Mutating a helical minibinder against MraZ

The target is MraZ from Rhodobacterales, a transcriptional repressor of the bacterial division and cell wall gene cluster. The site combines helices, strands and an acidic loop, mixing charged side chains with hydrophobic ones.

Target sequence: MTRRRFIGEEHLKVDAKGRMSIPAPFRRVLDAGDPDRESGSMPSMVIVQEDTRKDCLQCYTVEAMQEIQEMVEEMPLGSDEQKVMEQIYFMGATELTIDDTGRIVLSAKLRDKIGVTPNSELVLAGAGKNFRIWRPEAYQAEQVDTVKEWLDAQPKDFDPRSLLQEMQKQRRQRDAGGEA

Starting binder, a 93-residue minibinder: MLELLIELAQAQLKEAKTKLVIARARARLAAAQAEYRRVPKGSPRAKDLAGAIQRLKKMIELAQFFLARAQRRVRRVKRQIADVLTGGGSSSS

The predicted pose of the binder on its target:
């Protein structure tokens, strides 16, 4: 297992000035995703709002954001689609460096984008190459309740694991088990 | 060695692309600043231009952030190639 991913969810508080801790597992992913930073410096992240209609911020590793920006640069030059993607991933992007105590300051502008009030709670939810910052009520409505509704609509014998690439996991188990 | 040469070419391309992004953003910034000086202060256009200027400055700052990383990667890969040529390349001199 050589790839690092943002996984899980964390409930935490943001103070009146917008300071918040980044969980240690997420900091390790950010660290691995910023290998070309100045020696001895703390890792950075890049924050965007991919959909301005939703109260959610996306926080990418430096390497993951570089990959996205390269794809945007390869879109048809001057197209309306490229201009939209430039606004999201270049002009609308904010880089932040984690301080030496593992915290960031979420600016007032970023807090306003997702409706975060002083001294409130946030949900940080891992989504693989990025993690997302939500207000708790938005997270509940957009992620938890939506998933429940989707599952409730499936046949009673539906196994959500059928959506996964189970064969890769089973192949690893077979390869390891072949020694037994 | 071939893998290191490929990595160097990729890193140098990334550096060049990032320099181009910066150059284009600086040109857009200069044009926006020139127009801002020509429009009536306090007009709706002046407000739009002020916003665009701040976004372009931020875009340049972000691109410089990535440029520094691209340059460090180029230097790191060049050092790795030099190490192979002096330590693993049977330097007989």
């Amino acid at each position: 297992m050589t790839r690092r991913r943002f996984i899980g969810e964390e409930h935490l508080k943001v103070d009146a000035k917008g300071r918040m801790s980044i969980p240690a597992p997420f900091r390790r992913v950010l660290d691995a995703g910023d290998p070309d930073r100045e020696s001895g410096s703390m890792p950075s992240m890049v924050i965007v709002q991919e959909d301005t209609r939703k109260d959610c911020l996306q926080c990418y590793t430096v390497e993951a954001m570089q990959e996205i920006q390269e794809m945007v640069e390869e879109m048809p030059l001057g197209s309306d689609e490229q201009k939209v993607m430039e606004q999201i991933y270049f002009m609308g992007a904010t880089e932040l460096t984690i301080d030496d105590t593992g915290r960031i300051v979420l600016s007032a502008k970023l807090r306003d984008k997702i409706g975060v009030t002083p001294n409130s709670e946030l949900v940080l939810a891992g989504a693989g190459k990025n993690f997302r910052i939500w207000r708790p009520e938005a997270y509940q409505a957009e992620q938890v309740d939506t998933v429940k509704e989707w599952l409730d609509a499936q046949p009673k014998d539906f196994d959500p694991r059928s959506l996964l690439q189970e064969m890769q996991k089973q192949r690893r188990q077979r390869d390891a088990g072949g020694e037994a | 060695m071939l893998e290191l040469l490929i990595e160097l070419a990729q890193a140098q391309l990334k550096e060049a692309k990032t320099k181009l992004v910066i150059a284009r953003a600086r040109a857009r910034l200069a044009a926006a600043q020139a127009e801002y000086r020509r429009v009536p202060k306090g007009s709706p256009r002046a407000k739009d231009l002020a916003g665009a200027i701040q976004r372009l400055k931020k875009m340049i700052e972000l691109a410089q952030f990535f440029l520094a990383r691209a340059q460090r990667r180029v230097r790191r890969v060049k050092r790795q190639i030099a190490d192979v040529l002096t330590g693993g390349g049977s330097s007989s001199s």

All structures and outcomes here are computed predictions, not measurements. Each round mutates the best binder so far, called the parent sequence, and is compared with it.

At the start, the binder's second helix makes most of the contacts, running from the target's Phe90, past Val62, to the loop around Asp36. Its first helix adds salt bridges from Lys14 and Arg28 to the target's Glu70 and Glu86.

Round 1. Introduced into this binder, Arg69Gln is a large setback for predicted binding. In the second helix, the arginine forms a salt bridge with the target's Asp34 and lies against Asp36 and Arg37. Glutamine is shorter and uncharged, so it probably cannot hold this loop. The variant has no reliably placed complex and is dropped.

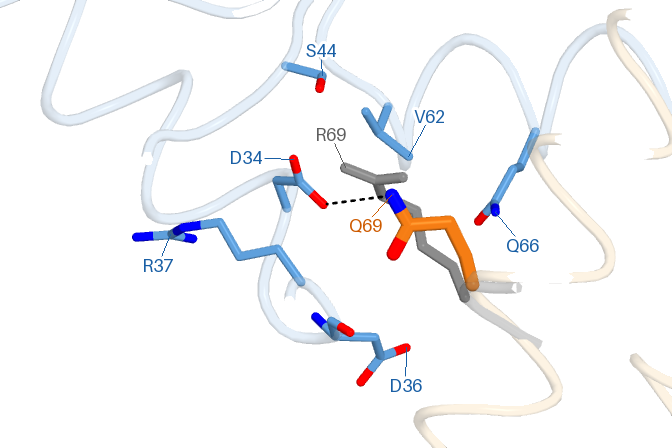
Arg69Gln near the target's Asp34, Asp36 and Arg37, with the old side chain gray, the new one orange and target residues blue. The close-ups each come from a single predicted structure, whose polar contacts are dashed; only those that persist from model to model count as bonds in the text.

Round 2. The model suggests that Phe66Tyr leaves affinity about where it was. The phenylalanine, also in the second helix, touches the target's Val62, Met65 and Gln66. Tyrosine keeps Val62 and Gln66, loses Met65 and hydrogen-bonds to the target's Gln69. The exchange appears to be even, and the parent sequence stands.

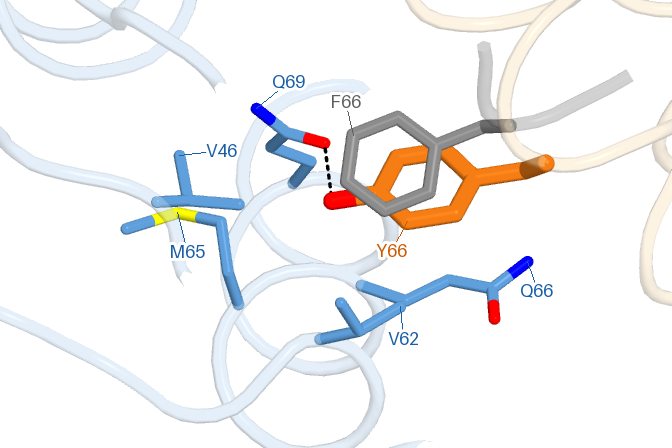
Phe66Tyr beside the target's Val62, Met65, Gln66 and Gln69.

Round 3. Put simply, Arg72Trp is predicted to make the binder stick more tightly. Both side chains reach from the second helix to the target's Arg37 and Glu38, so local contacts do not explain the gain. Elsewhere, the binder's Val21 and Arg55 newly meet the target's Glu73 and Gln87, perhaps reflecting a small shift in seating. The variant becomes the parent sequence.

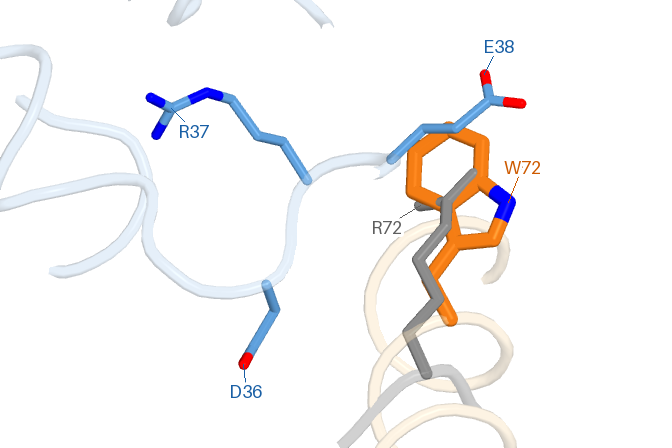
Arg72Trp beside the target's Asp36, Arg37 and Glu38.

Round 4. The Phe66Arg variant's modelled engagement with the target fades sharply. Arginine keeps the target's Gln66 and forms a salt bridge with Glu73, but gives up Val62, Met65 and Gln69. The binder's Leu62 gains a contact with the target's Glu95, while Val21, Arg28 and Arg55 each lose one. In this parent sequence, the new charge pair apparently cannot repay the lost packing, and the mutation is dropped.

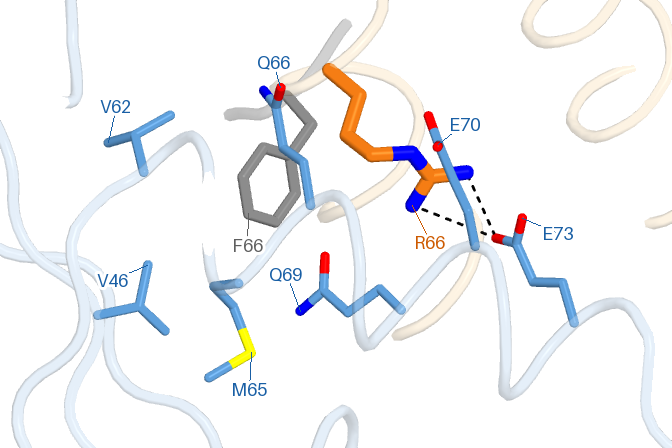
Phe66Arg among the target's Val62, Met65, Gln66, Gln69 and Glu73.

Round 5. Arg69Leu is a severe setback for predicted binding. Here the arginine pairs with the target's Asp34, hydrogen-bonds to Ser44 and touches Asp36, Arg37 and Val62. Leucine can make neither polar interaction, which may be why no dependable binding arrangement emerges. Arg69 stays.

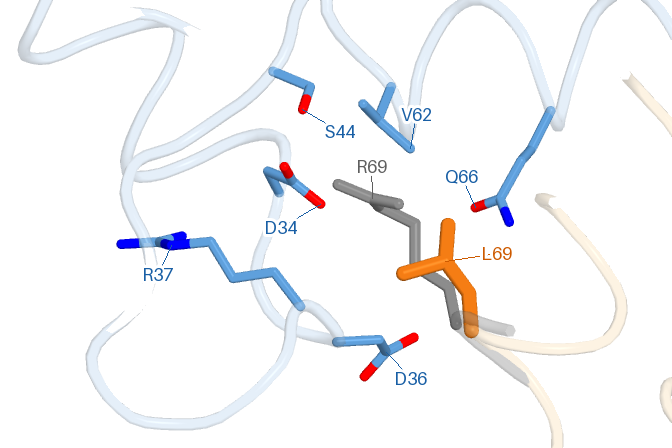
Arg69Leu overlaid on the parent complex, near the target's Asp34, Asp36, Arg37 and Ser44.

Round 6. The model suggests that Phe65Lys leaves affinity far lower than before. The ring, midway along the contact surface of the second helix, rests against the target's Ser44, Val62 and Glu95. With flexible, charged lysine, the binder cannot be placed with any certainty, plausibly because nothing replaces the ring's bulk. The parent sequence is unchanged.

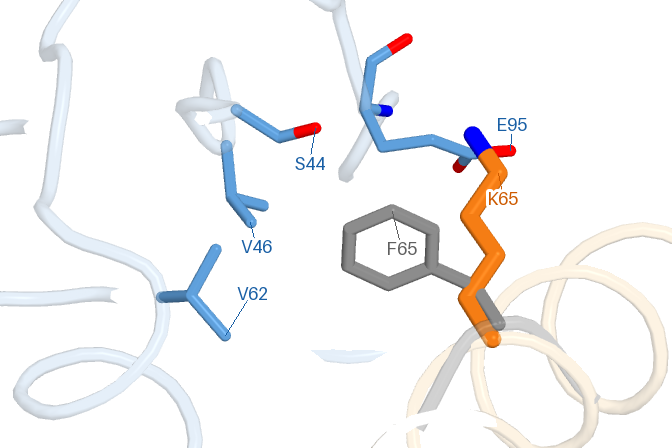
Phe65Lys overlaid on the parent complex, near the target's Ser44, Val62 and Glu95.

Round 7. Leu62Trp+Phe65Lys is expected to make the binder stick more tightly. One turn before position 65, leucine touches only the target's Phe90. Tryptophan spreads across Val46, Gln69, Phe90, Ala93 and Glu95 and hydrogen-bonds to the Phe90 backbone. The binder's Lys65 trades the old ring contacts for a salt bridge with the target's Glu95, which binder Arg69 now shares. These gains seem to outweigh lost contacts at the binder's Val21, Arg28 and Arg55, and the approach of Arg55 to the target's like-charged Lys83.

Since Phe65Lys alone fares badly, tryptophan probably supplies the packing that lets lysine work, although Leu62Trp is not tested alone. Both mutations are carried forward.

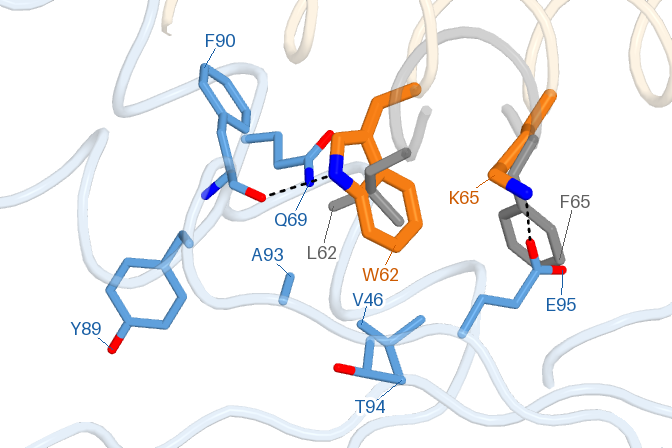
Leu62Trp+Phe65Lys beside the target's Val46, Gln69, Phe90, Ala93 and Glu95.

Round 8. The Arg28Ile+Gln54Val variant's engagement likely remains steady. In the first helix, Arg28 now lies against the target's Leu77, whereas isoleucine finds no lasting partner. In the second, valine turns a glancing contact with the target's Met91 into a firmer one, while binder Arg55 loses Met91. The effects may cancel or may each be small. Neither mutation is kept.

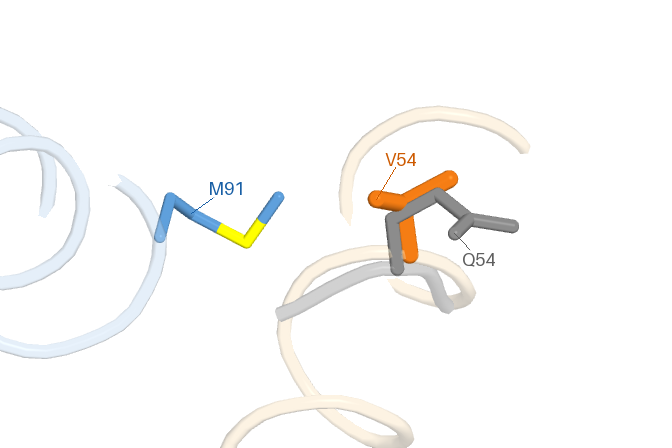
Gln54Val beside the target's Met91.

Round 9. Introduced together, Lys58Ile+Phe66Ser is a neutral change for predicted binding. At position 58 in the second helix, isoleucine meets the target's Phe90 and Met91, as lysine does. Serine gives up the ring's contacts with the target's Val62 and Gln69 and only grazes Gln66, and binder Arg55 loses some contact with the target's Glu86. The ring at 66 may be dispensable now, though isoleucine could be masking a cost. The parent sequence stands.

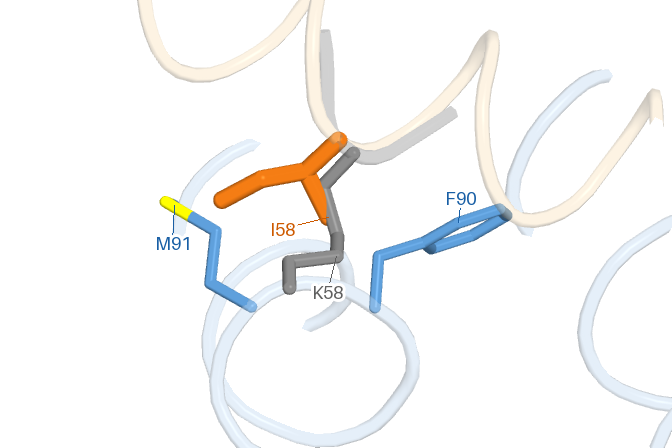
Lys58Ile beside the target's Phe90 and Met91.

Round 10. The model suggests that Trp72Arg leaves affinity essentially where it was. Tryptophan here touches the target's Glu38 and Ser39, while the restored arginine touches Arg37 and Glu38 and hydrogen-bonds to the Asp36 backbone. The advantage seen in round 3 thus seems to depend on the rest of the interface. Trp72 is retained.

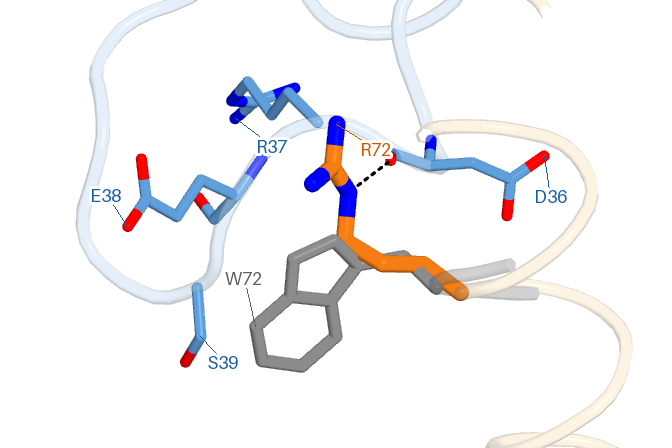
Trp72Arg along the target's loop from Asp36 to Ser39.

Round 11. Phe66Glu is predicted to make the binder stick far less tightly. The ring lies against the target's Val62, Gln66 and Gln69, and its replacement yields no trustworthy complex. Because serine is tolerated in round 9, charge is a likelier cause than lost bulk: glutamate would sit near the target's Glu70 and Glu73. The mutation is dropped.

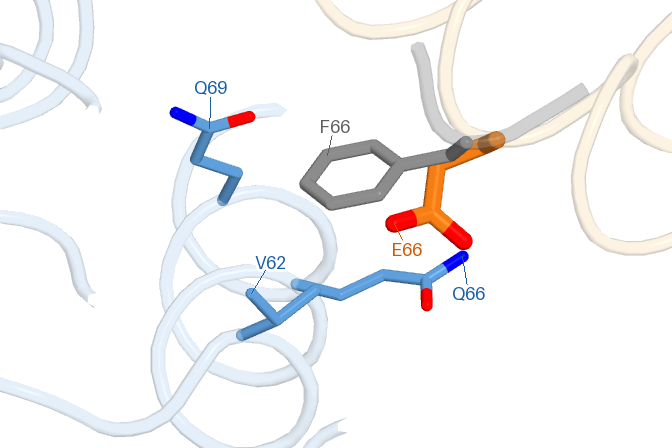
Phe66Glu overlaid on the parent complex, near the target's Val62, Gln66 and Gln69.

Round 12. The Arg69Asn variant's engagement likely fades steeply. The arginine now bridges the target's Asp34 and Glu95 while touching Asp36 and Val62. Short, neutral asparagine presumably cannot span these carboxylates, and the binder's placement becomes uncertain. Arg69 again stays.

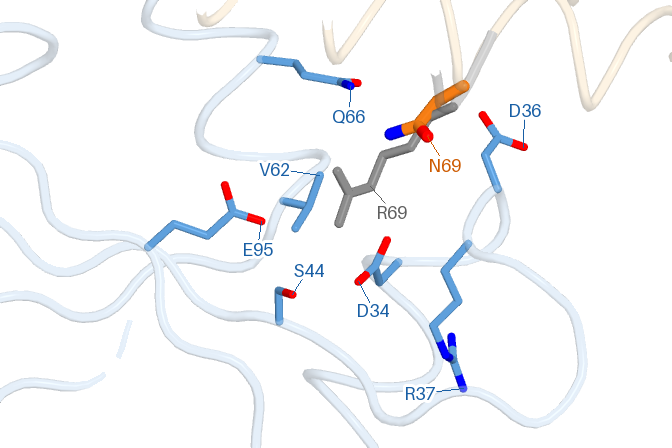
Arg69Asn near the target's Asp34, Asp36, Val62 and Glu95.

Round 13. Introduced into the current parent sequence, Phe66Arg is an improvement for predicted binding. As in round 4, arginine gives up the target's Val62 and Gln69, keeps Gln66 and pairs with Glu73, but this time no contacts are lost elsewhere. A reasonable inference is that the binder's Trp62 now provides the hydrophobic anchor, freeing position 66 to complement the acidic helix. The variant becomes the parent sequence.

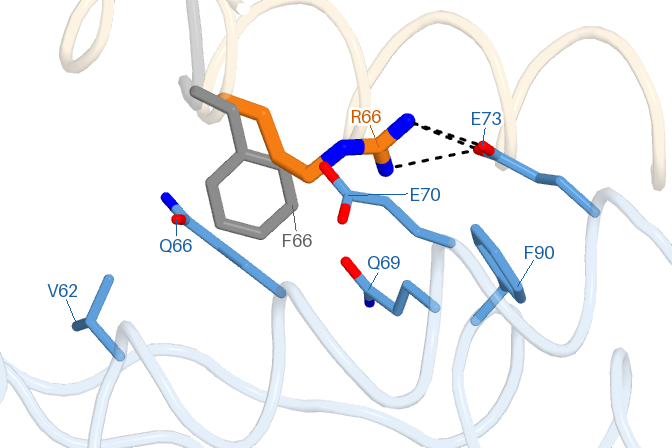
Phe66Arg among the target's Val62, Gln66, Gln69, Glu70 and Glu73.

Round 14. The model suggests that Lys17Tyr+Arg69His leaves affinity lower than before. In the first helix, tyrosine replaces a salt bridge to the target's Glu74 with faint contacts to Glu73 and Glu74. Histidine touches the target's Asp36 and Arg37 and hydrogen-bonds to the Asp36 backbone, but loses the bridges to Asp34 and Glu95. The binder's Trp62 also slips from the target's Thr94. Lost charge pairing is the probable cause, though the two mutations cannot be separated. Neither is kept.

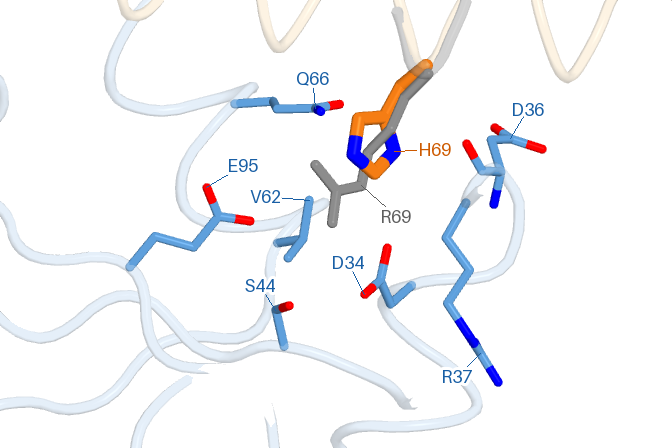
Arg69His near the target's Asp34, Asp36, Arg37 and Glu95.

Round 15. Put simply, Gln54Ser is expected to leave the binder sticking much as before. Glutamine and serine both merely brush the target's Met91, suggesting that this position lies at the rim of the interface. The parent sequence stands.

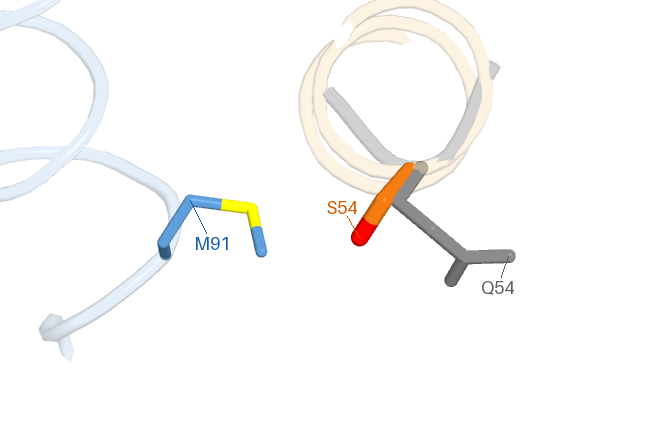
Gln54Ser beside the target's Met91.

The best design is that of round 13, carrying Leu62Trp+Phe65Lys+Phe66Arg+Arg72Trp. Its predicted binding is far better than that of the starting binder, and its interface is modelled with confidence.

Final sequence: MLELLIELAQAQLKEAKTKLVIARARARLAAAQAEYRRVPKGSPRAKDLAGAIQRLKKMIEWAQKRLARAQWRVRRVKRQIADVLTGGGSSSS

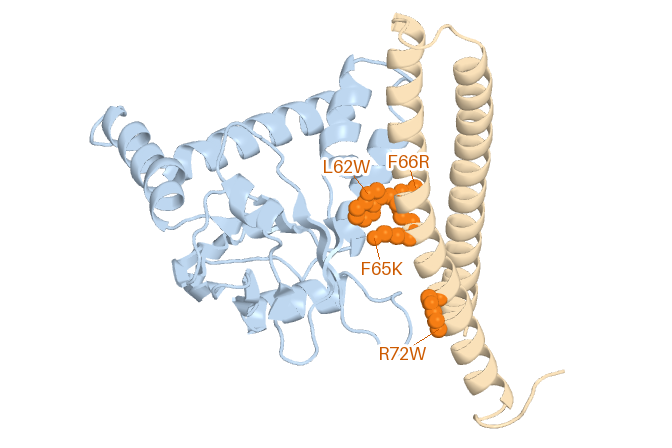
The whole final complex, with the target pale blue, the binder pale orange and side chains that differ from the start as orange spheres.

Against this target, the predictions favor an aromatic anchor accompanied by positive charges. Tryptophan at binder position 62 covers the target's patch around Val46, Phe90 and Ala93, with binder Lys58 and Met59 also meeting Phe90. Arginine at 69 reaches the target's Asp34 and Glu95, and every variant that replaces it fares worse. With Trp62 present, lysine at 65 and arginine at 66 suit the target's Glu95 and Glu73. The binder's Lys14, Lys17, Arg55 and Arg76 add salt bridges to the target's Glu70, Glu74, Glu86 and Asp36, though none is tested alone. Position 54 appears permissive, and 72 accepts tryptophan or arginine once Trp62 and Lys65 are in place. The predictions argue against shorter, neutral side chains at 69, a negative charge at 66, and exchanging the ring at 65 or 66 for a positive charge while position 62 is still leucine.